Reshaping a nanobody against a Corynebacterium DoxX protein

The surface this nanobody covers on its target, a DoxX family membrane protein from Corynebacterium, has three parts. One is a helical face where a glycine lies among hydrophobic and charged side chains, another is a run of aspartates, and the third is a helical stretch presenting a glutamine and a leucine. Nothing here is measured: all structures and outcomes are computed.

Target sequence: MNFLTSAALRVIPGAFILNSGIGKIGMPADASKGIQDFAATGVPAVKEIPSDQFGTVLGWSETALGGALLAPFVPNAAAGAGLTAFSVGLLSLYFADDDNTEEDGIRPSEQGLSLAKDSFLLAIGLGLLVGGLFGGKKKNKKAKKAKKAKKNS

Starting nanobody: QVQLQESGGGLVQAGGSLRLSCTTSGFTFSTGRSSWFRQAPGEEREFVGAINRKGSTTDYADSVKGRFTISRDNAKNTFYLQMNSLKTEDTAVYYCAKPDSSFYSRATLFYQYWGQGTQVTVSS

This is the structural model for those sequences.
Amino acid sequence: MNFLTSAALRVIPGAFILNSGIGKIGMPADASKGIQDFAATGVPAVKEIPSDQFGTVLGWSETALGGALLAPFVPNAAAGAGLTAFSVGLLSLYFADDDNTEEDGIRPSEQGLSLAKDSFLLAIGLGLLVGGLFGGKKKNKKAKKAKKAKKNS
Amino acid sequence: QVQLQESGGGLVQAGGSLRLSCTTSGFTFSTGRSSWFRQAPGEEREFVGAINRKGSTTDYADSVKGRFTISRDNAKNTFYLQMNSLKTEDTAVYYCAKPDSSFYSRATLFYQYWGQGTQVTVSS
């Protein structure tokens, strides 16, 4: 996966998630409990975090993910894995309330439309992950090595 | 404009039952979960329970689980709180509330719309 393709997939989601994460750091206790209540509908394990700290813990996690997406030295597979995991968590909220779906349990209702759009982050995350794992890093090194060998001969 | 009005409060003996109703108006009311809160004198508002729009998902405070039941009738734009096995500590003003979004929380901060409240008094 070339640099321009990686940047096209990573910059906007990375900036968005970074900004969202920074905005949660130092969140007041009432707001932190509110975010935790919502997150727990999809990921009950988050209740293990003290409710007054959850907003800040999530904020740092999102800041780290956003930063990783924006950092060119972070491999596409690592950035993609992080974004995929984050996106799966968000989609668990979507499926946790049947008010979010039509009768088929999949298509979004008006209420669920905003959460359903987090599927685009999942698609980007999976694309980065698959592209990073099976991409031509090894082929590019072989091509550069062959080009170098031809030039030296 | 979203408006909420509670009814059904009153005086009841301990061990008795009471049913509260919350009648809603406004086309945006169907968004998010409908919730009941209560406030005893000198205390902050306390979450009692919530029900989603379809009526399929409920959440209850531990202090009322097994005794209180939330239901709704969407044809009447009304949701209910059935209170059974009432105790003197259930004495409070009961409020219905709605958020302006699908974001679910038990915290009062996330509820934009509130009724005026109805008094429930449980005597021993």

Numbering is sequential along each chain, with no antibody scheme. Of the nanobody's binding loops, CDR3 lies along the target's helical face from Asp30 to Thr41 and also reaches target Gln111. CDR2 meets the target's acidic run, Asp97 to Asp99, helped by an arginine from CDR1. Every change is in the nanobody, and each mutant is compared with its parent, the best design so far.

Problem: What does R106N do in CDR3?

Solution: Predicted affinity falls sharply. Arg106 rests against target Asp37 and hydrogen-bonds to it through the backbone, whereas the mutant cannot be placed reliably. Asparagine has the same backbone, so the loss may reflect arginine's length or its positive charge beside an acid.

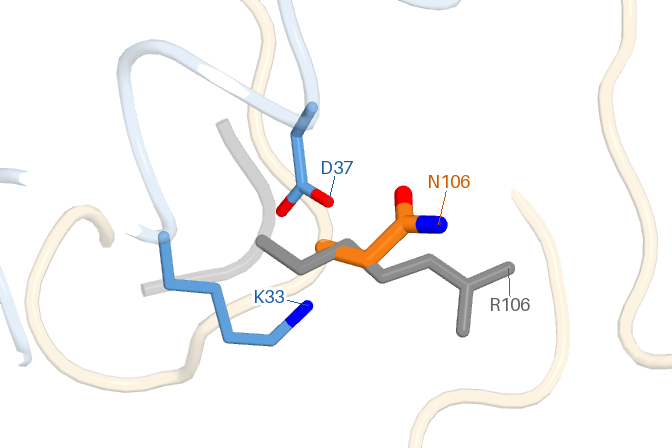
R106N beside target Lys33 and Asp37, with the old side chain gray, the new one orange and target residues blue. Only one of the repeated predictions is pictured each time, with dashes for its possible hydrogen bonds; the text goes by what most predictions agree on, which may be fewer bonds.

Problem: How do S56K in CDR2 and Y104G in CDR3 fare together?

Solution: The mutant is predicted to bind more weakly. Lys56 touches target Asp98 without serine's hydrogen bond, and Gly104 trades tyrosine's contact with target Thr41 for a backbone hydrogen bond to target Phe38. Elsewhere, Arg33 loses its salt bridge to target Asp97 and Ser105 its hydrogen bond to target Asp37. These polar losses probably outweigh the new bond.

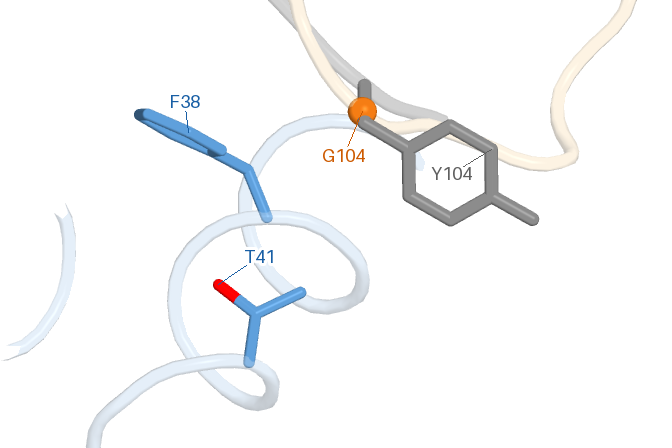
Y104G with target Phe38 and Thr41.

Problem: What follows from G32Y, F103I and S105Y?

Solution: Predicted binding is much weaker, with no dependable bound arrangement. In the parent, Gly32 grazes target Gln111, Phe103 covers target Gly34, Ile35 and Phe38, and Ser105 sits against target Gly34 while bonding to Asp37. Two new rings may crowd the interface just as an existing one is removed.

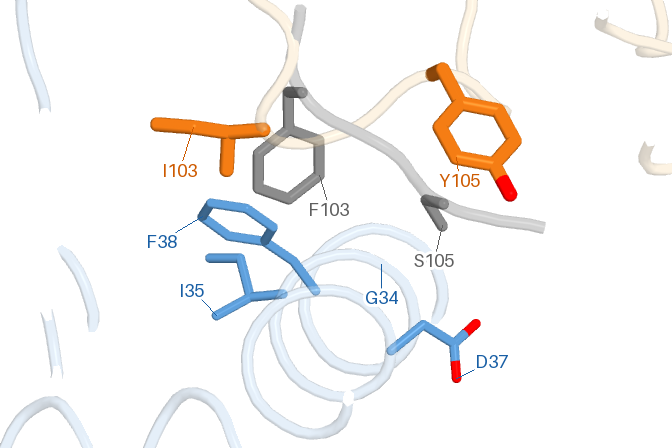
F103I and S105Y with target Gly34, Ile35, Asp37 and Phe38.

Problem: What is the effect of Y104L alone?

Solution: Predicted affinity falls steeply. Tyr104 leans on target Thr41, and with leucine the nanobody's position becomes uncertain. Hydrophobic character alone seems a poor substitute for the flat, hydroxyl-bearing ring.

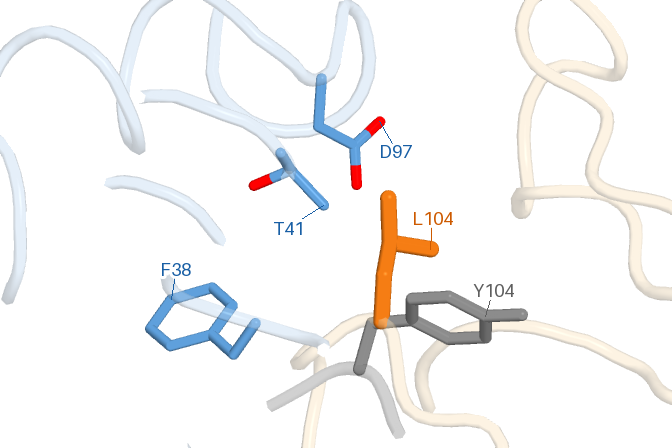
Y104L with target Phe38, Thr41 and Asp97.

Problem: What does T31S do in CDR1?

Solution: Predicted binding is about the same, and the parent stays. Threonine and serine both just brush target Gln111, so the missing methyl group probably has little to do.

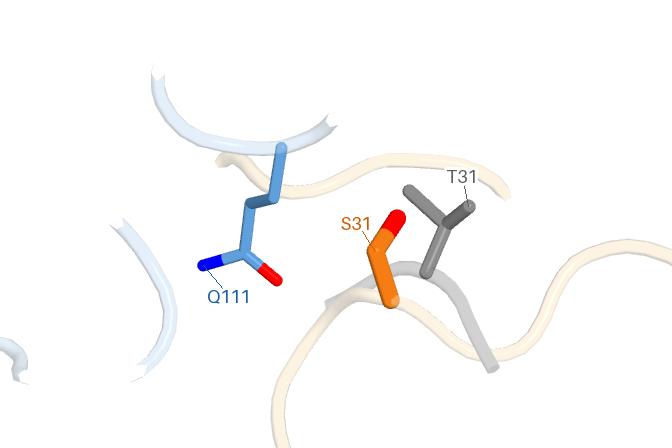
T31S with target Gln111.

Problem: What happens with N52L, S56G and S102L?

Solution: This mutant is predicted to bind far more weakly, and its placement is unreliable. Asn52 had hydrogen-bonded to target Asp97 and Asp98, and Ser56 to target Asp98, while Ser102 lay against target Gln111. Neither leucine nor glycine offers a side-chain donor, which plausibly leaves the aspartates short of partners.

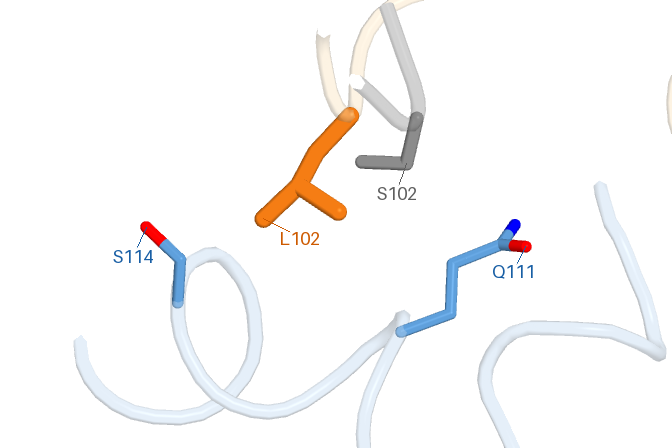
S102L with target Gln111 and Ser114, the mutant overlaid on the parent's pose.

Problem: How does a mutant with R33Y, S56Y and S105H compare?

Solution: Predicted affinity falls a long way, and no trustworthy complex emerges. The original residues each engage a target aspartate: Asp97, Asp98 and Asp37, respectively. Replacing a charge and two small hydroxyls with rings may disturb any of these pairings.

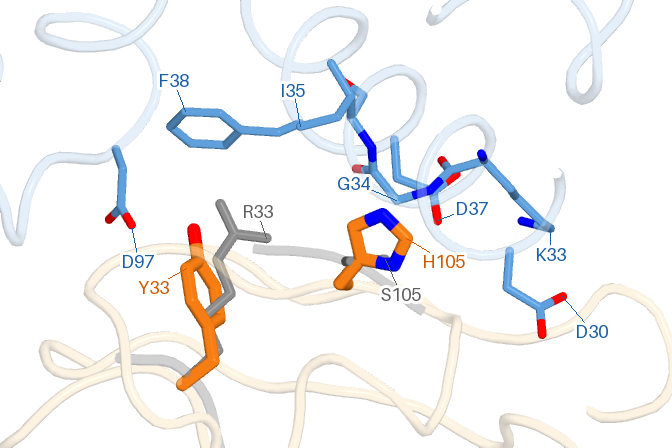
S105H and R33Y overlaid on the parent's pose, with target Asp30, Lys33, Gly34, Ile35, Asp37, Phe38 and Asp97.

Problem: What does S105Y do by itself?

Solution: Predicted binding is far weaker, with no settled position on the target. Target Gly34 has no side chain, letting Ser105 approach closely and bond to target Asp37. Tyrosine is probably too large for that space, which could suffice to explain the earlier triple mutant containing it.

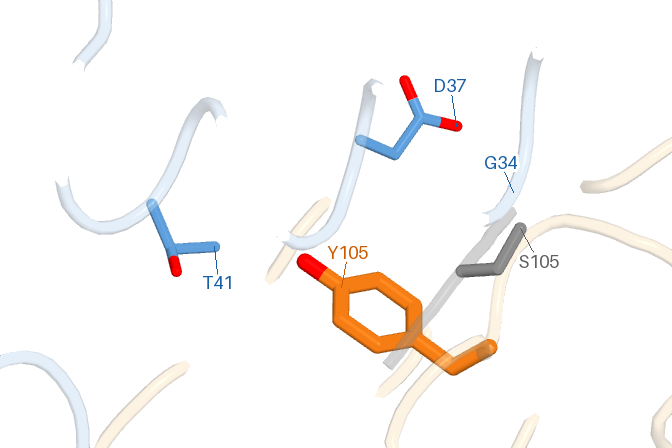
S105Y with target Gly34, Asp37 and Thr41.

Problem: What comes of pairing Y104R with S105D?

Solution: The pair is predicted to bind much more weakly and cannot be positioned with confidence. The ring that met target Thr41 is gone, and Asp105 would put a negative charge where serine bonded to target Asp37. Repulsion is a likely contributor.

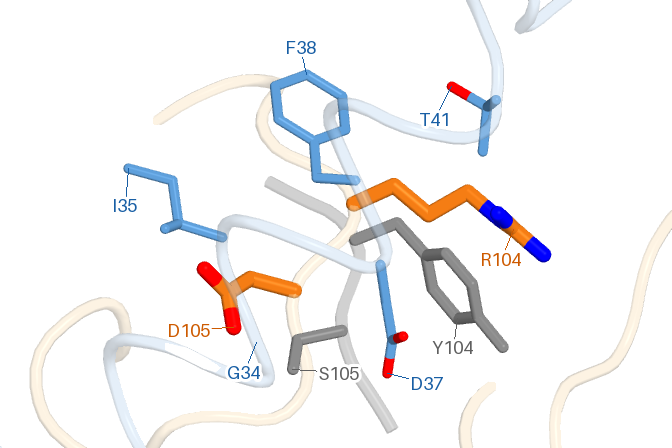
Y104R and S105D with target Gly34, Ile35, Asp37, Phe38 and Thr41.

Problem: What do T31K in CDR1 and R53Y in CDR2 do together?

Solution: Predicted affinity rises, and this mutant becomes the parent. Lys31 only skims target Gln111, as threonine did, and Tyr53 keeps arginine's backbone hydrogen bond to target Asp99. These contacts do not explain the gain, and neither change can be credited alone.

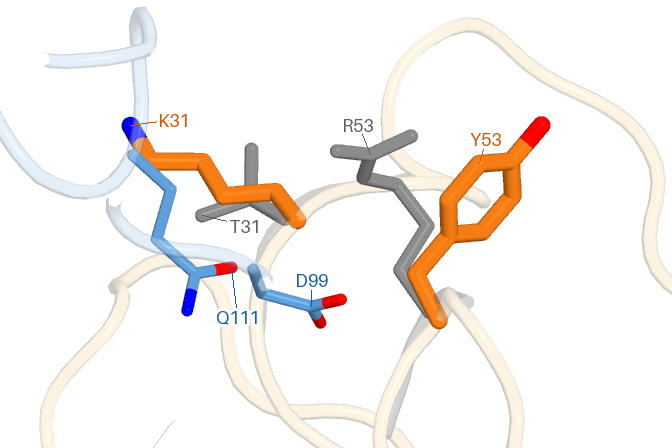
R53Y and T31K with target Asp99 and Gln111.

Problem: How does this parent respond to R33Y, S56T and F103K?

Solution: Predicted binding is weaker. Thr56 preserves the hydrogen bond to target Asp98, but Tyr33 merely touches target Asp97, where arginine formed a salt bridge. Lys103 holds on to target Phe38 while letting go of Gly34 and Ile35. Ser105, Leu109 and Phe110 gain contacts along that helix, apparently too little to compensate.

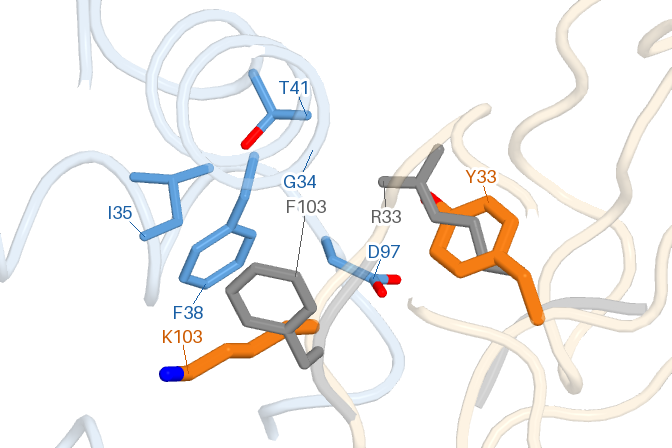
F103K and R33Y with target Gly34, Ile35, Phe38, Thr41 and Asp97.

Problem: What is the result of G32N, R106N and F110D?

Solution: Predicted affinity falls heavily, leaving the bound geometry in doubt. In this parent, the backbones of Gly32 and Arg106 bond to target Gln111 and Asp37 respectively, and Phe110 covers target Gly34. R106N was already costly alone, and exchanging a ring for an acid near the helix's aspartates may add to the damage.

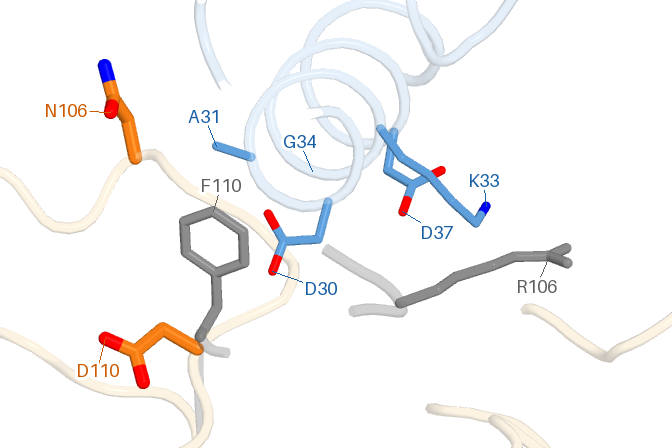
R106N and F110D overlaid on the parent's pose, with target Asp30, Ala31, Lys33, Gly34 and Asp37.

Problem: What happens when CDR3 takes F103K, Y104D and F110Y?

Solution: The mutant is predicted to bind far more weakly, without a credible placement. The parent's three rings span target Gly34, Ile35, Phe38 and Thr41, and Tyr104 also bonds backbone to backbone with target Phe38. Turning two of them into charged residues probably spoils this largely hydrophobic cover.

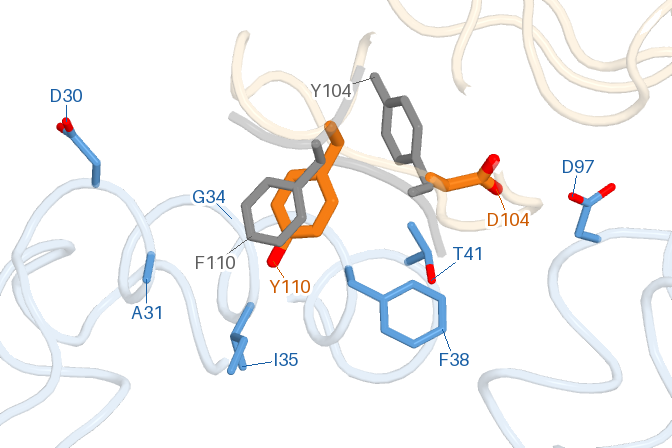
Y104D and F110Y with target Asp30, Ala31, Gly34, Ile35, Phe38, Thr41 and Asp97.

Problem: What does A107T do in CDR3?

Solution: Predicted binding is stronger, and the change is carried forward. Alanine scarcely reached target Asp37, whereas threonine settles against target Lys33, and Leu109 gains contact with target Ala31. The slightly larger side chain appears to fill spare room along the helix.

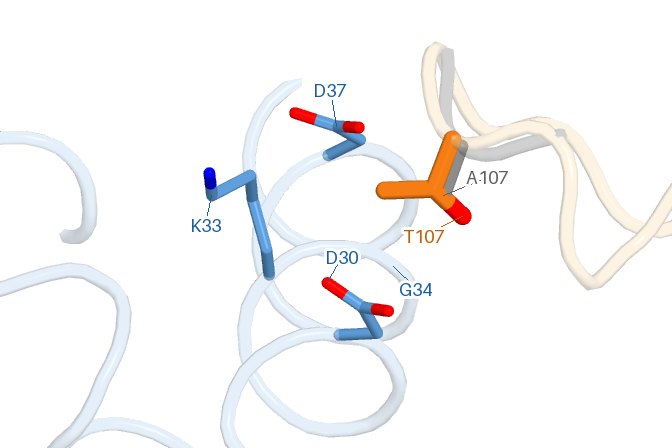
A107T with target Asp30, Lys33, Gly34 and Asp37.

Problem: What is the effect of S102P in CDR3?

Solution: Predicted affinity is essentially unchanged, so the parent is kept. Proline lies against target Gln111 as serine did, while Tyr104 loses touch with target Thr41. The hydroxyl at position 102 seems dispensable.

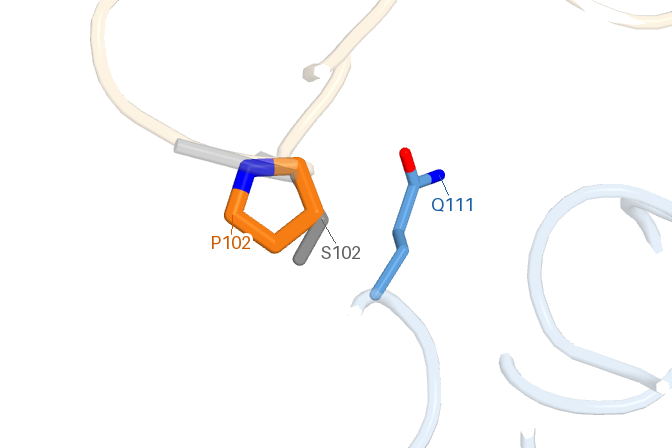
S102P with target Gln111.

Problem: How do S30R, Y104L and S105T fare?

Solution: Predicted binding is much weaker. Arg30 in CDR1, like serine, hardly meets target Gln111. Leu104 retains the contacts with target Phe38 and Thr41 and adds target Asp97, while Thr105 keeps those with target Gly34 and Asp37. The contacts leave the drop unexplained, though it agrees with Y104L alone.

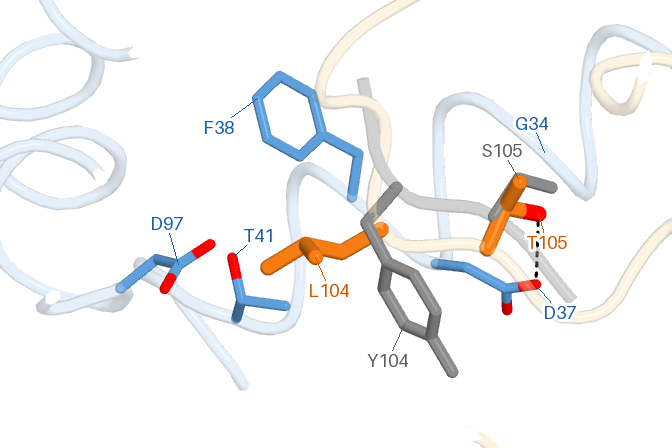
Y104L and S105T with target Gly34, Asp37, Phe38, Thr41 and Asp97.

Problem: What follows from S30L, S102P and F103Y?

Solution: The mutant is predicted to bind more tightly, and all three changes are kept. Leu30 has no lasting target contact, while Pro102 touches target Leu115 as well as Gln111. Tyr103 stays on target Phe38 but exchanges Gly34 and Ile35 for Leu115. Lys31 closes on target Gln111 and Thr107 on target Gly34, although Tyr104 leaves target Thr41. Reaching target Leu115 may be what helps. S102P was neutral alone, so the gain seems to need at least one of its companions.

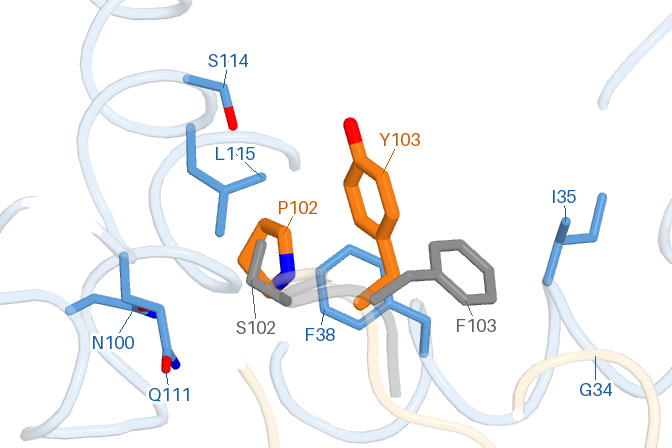
F103Y and S102P with target Gly34, Ile35, Phe38, Asn100, Gln111, Ser114 and Leu115.

The best design overall carries S30L, T31K, R53Y, S102P, F103Y and A107T. Its predicted binding is far stronger than the starting nanobody's, and its interface is modelled with confidence.

Final nanobody: QVQLQESGGGLVQAGGSLRLSCTTSGFTFLKGRSSWFRQAPGEEREFVGAINYKGSTTDYADSVKGRFTISRDNAKNTFYLQMNSLKTEDTAVYYCAKPDSPYYSRTTLFYQYWGQGTQVTVSS

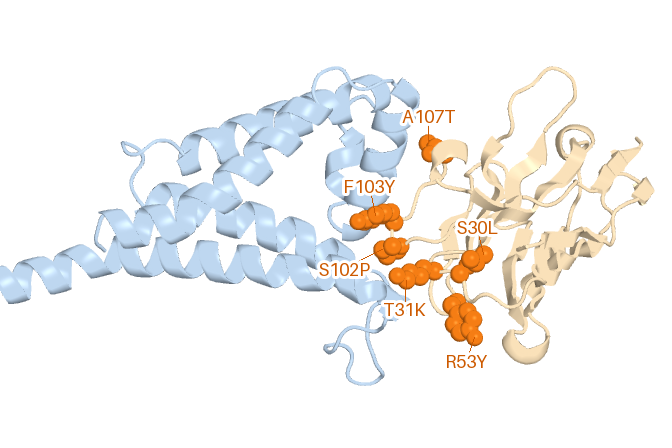
The whole final complex, with the target pale blue, the nanobody pale orange and side chains that differ from the start as orange spheres.

At the target's acidic run, the predictions favor positive charge and compact hydrogen-bond donors. Nanobody Arg33 pairs with target Asp97, Asn52 and Ser56 bond to the aspartates, and Tyr53 and Lys54 add bonds involving the backbone. Mutants that replace Arg33, Asn52 or Ser56 all have weaker predicted binding, though each carries other changes too.

Along the target's helical face, they favor aromatic rings at nanobody positions 103 and 110, tyrosine at 104, a small serine at 105, arginine at 106 and threonine at 107, with Leu109 resting on target Asp30 and Ala31. The clearest things to avoid, each tested alone, are leucine at 104, a bulky tyrosine at 105 and asparagine at 106. Charged residues at 103 to 105 also fare poorly, though only combinations test them.

Around target Gln111 and Leu115 there appears to be more freedom, and the favored design places Lys31, Pro102 and Tyr103 there. Overall, the predictions favor a binder that keeps its aspartate partners and aromatic cover while extending its packing toward target Lys33 and Leu115.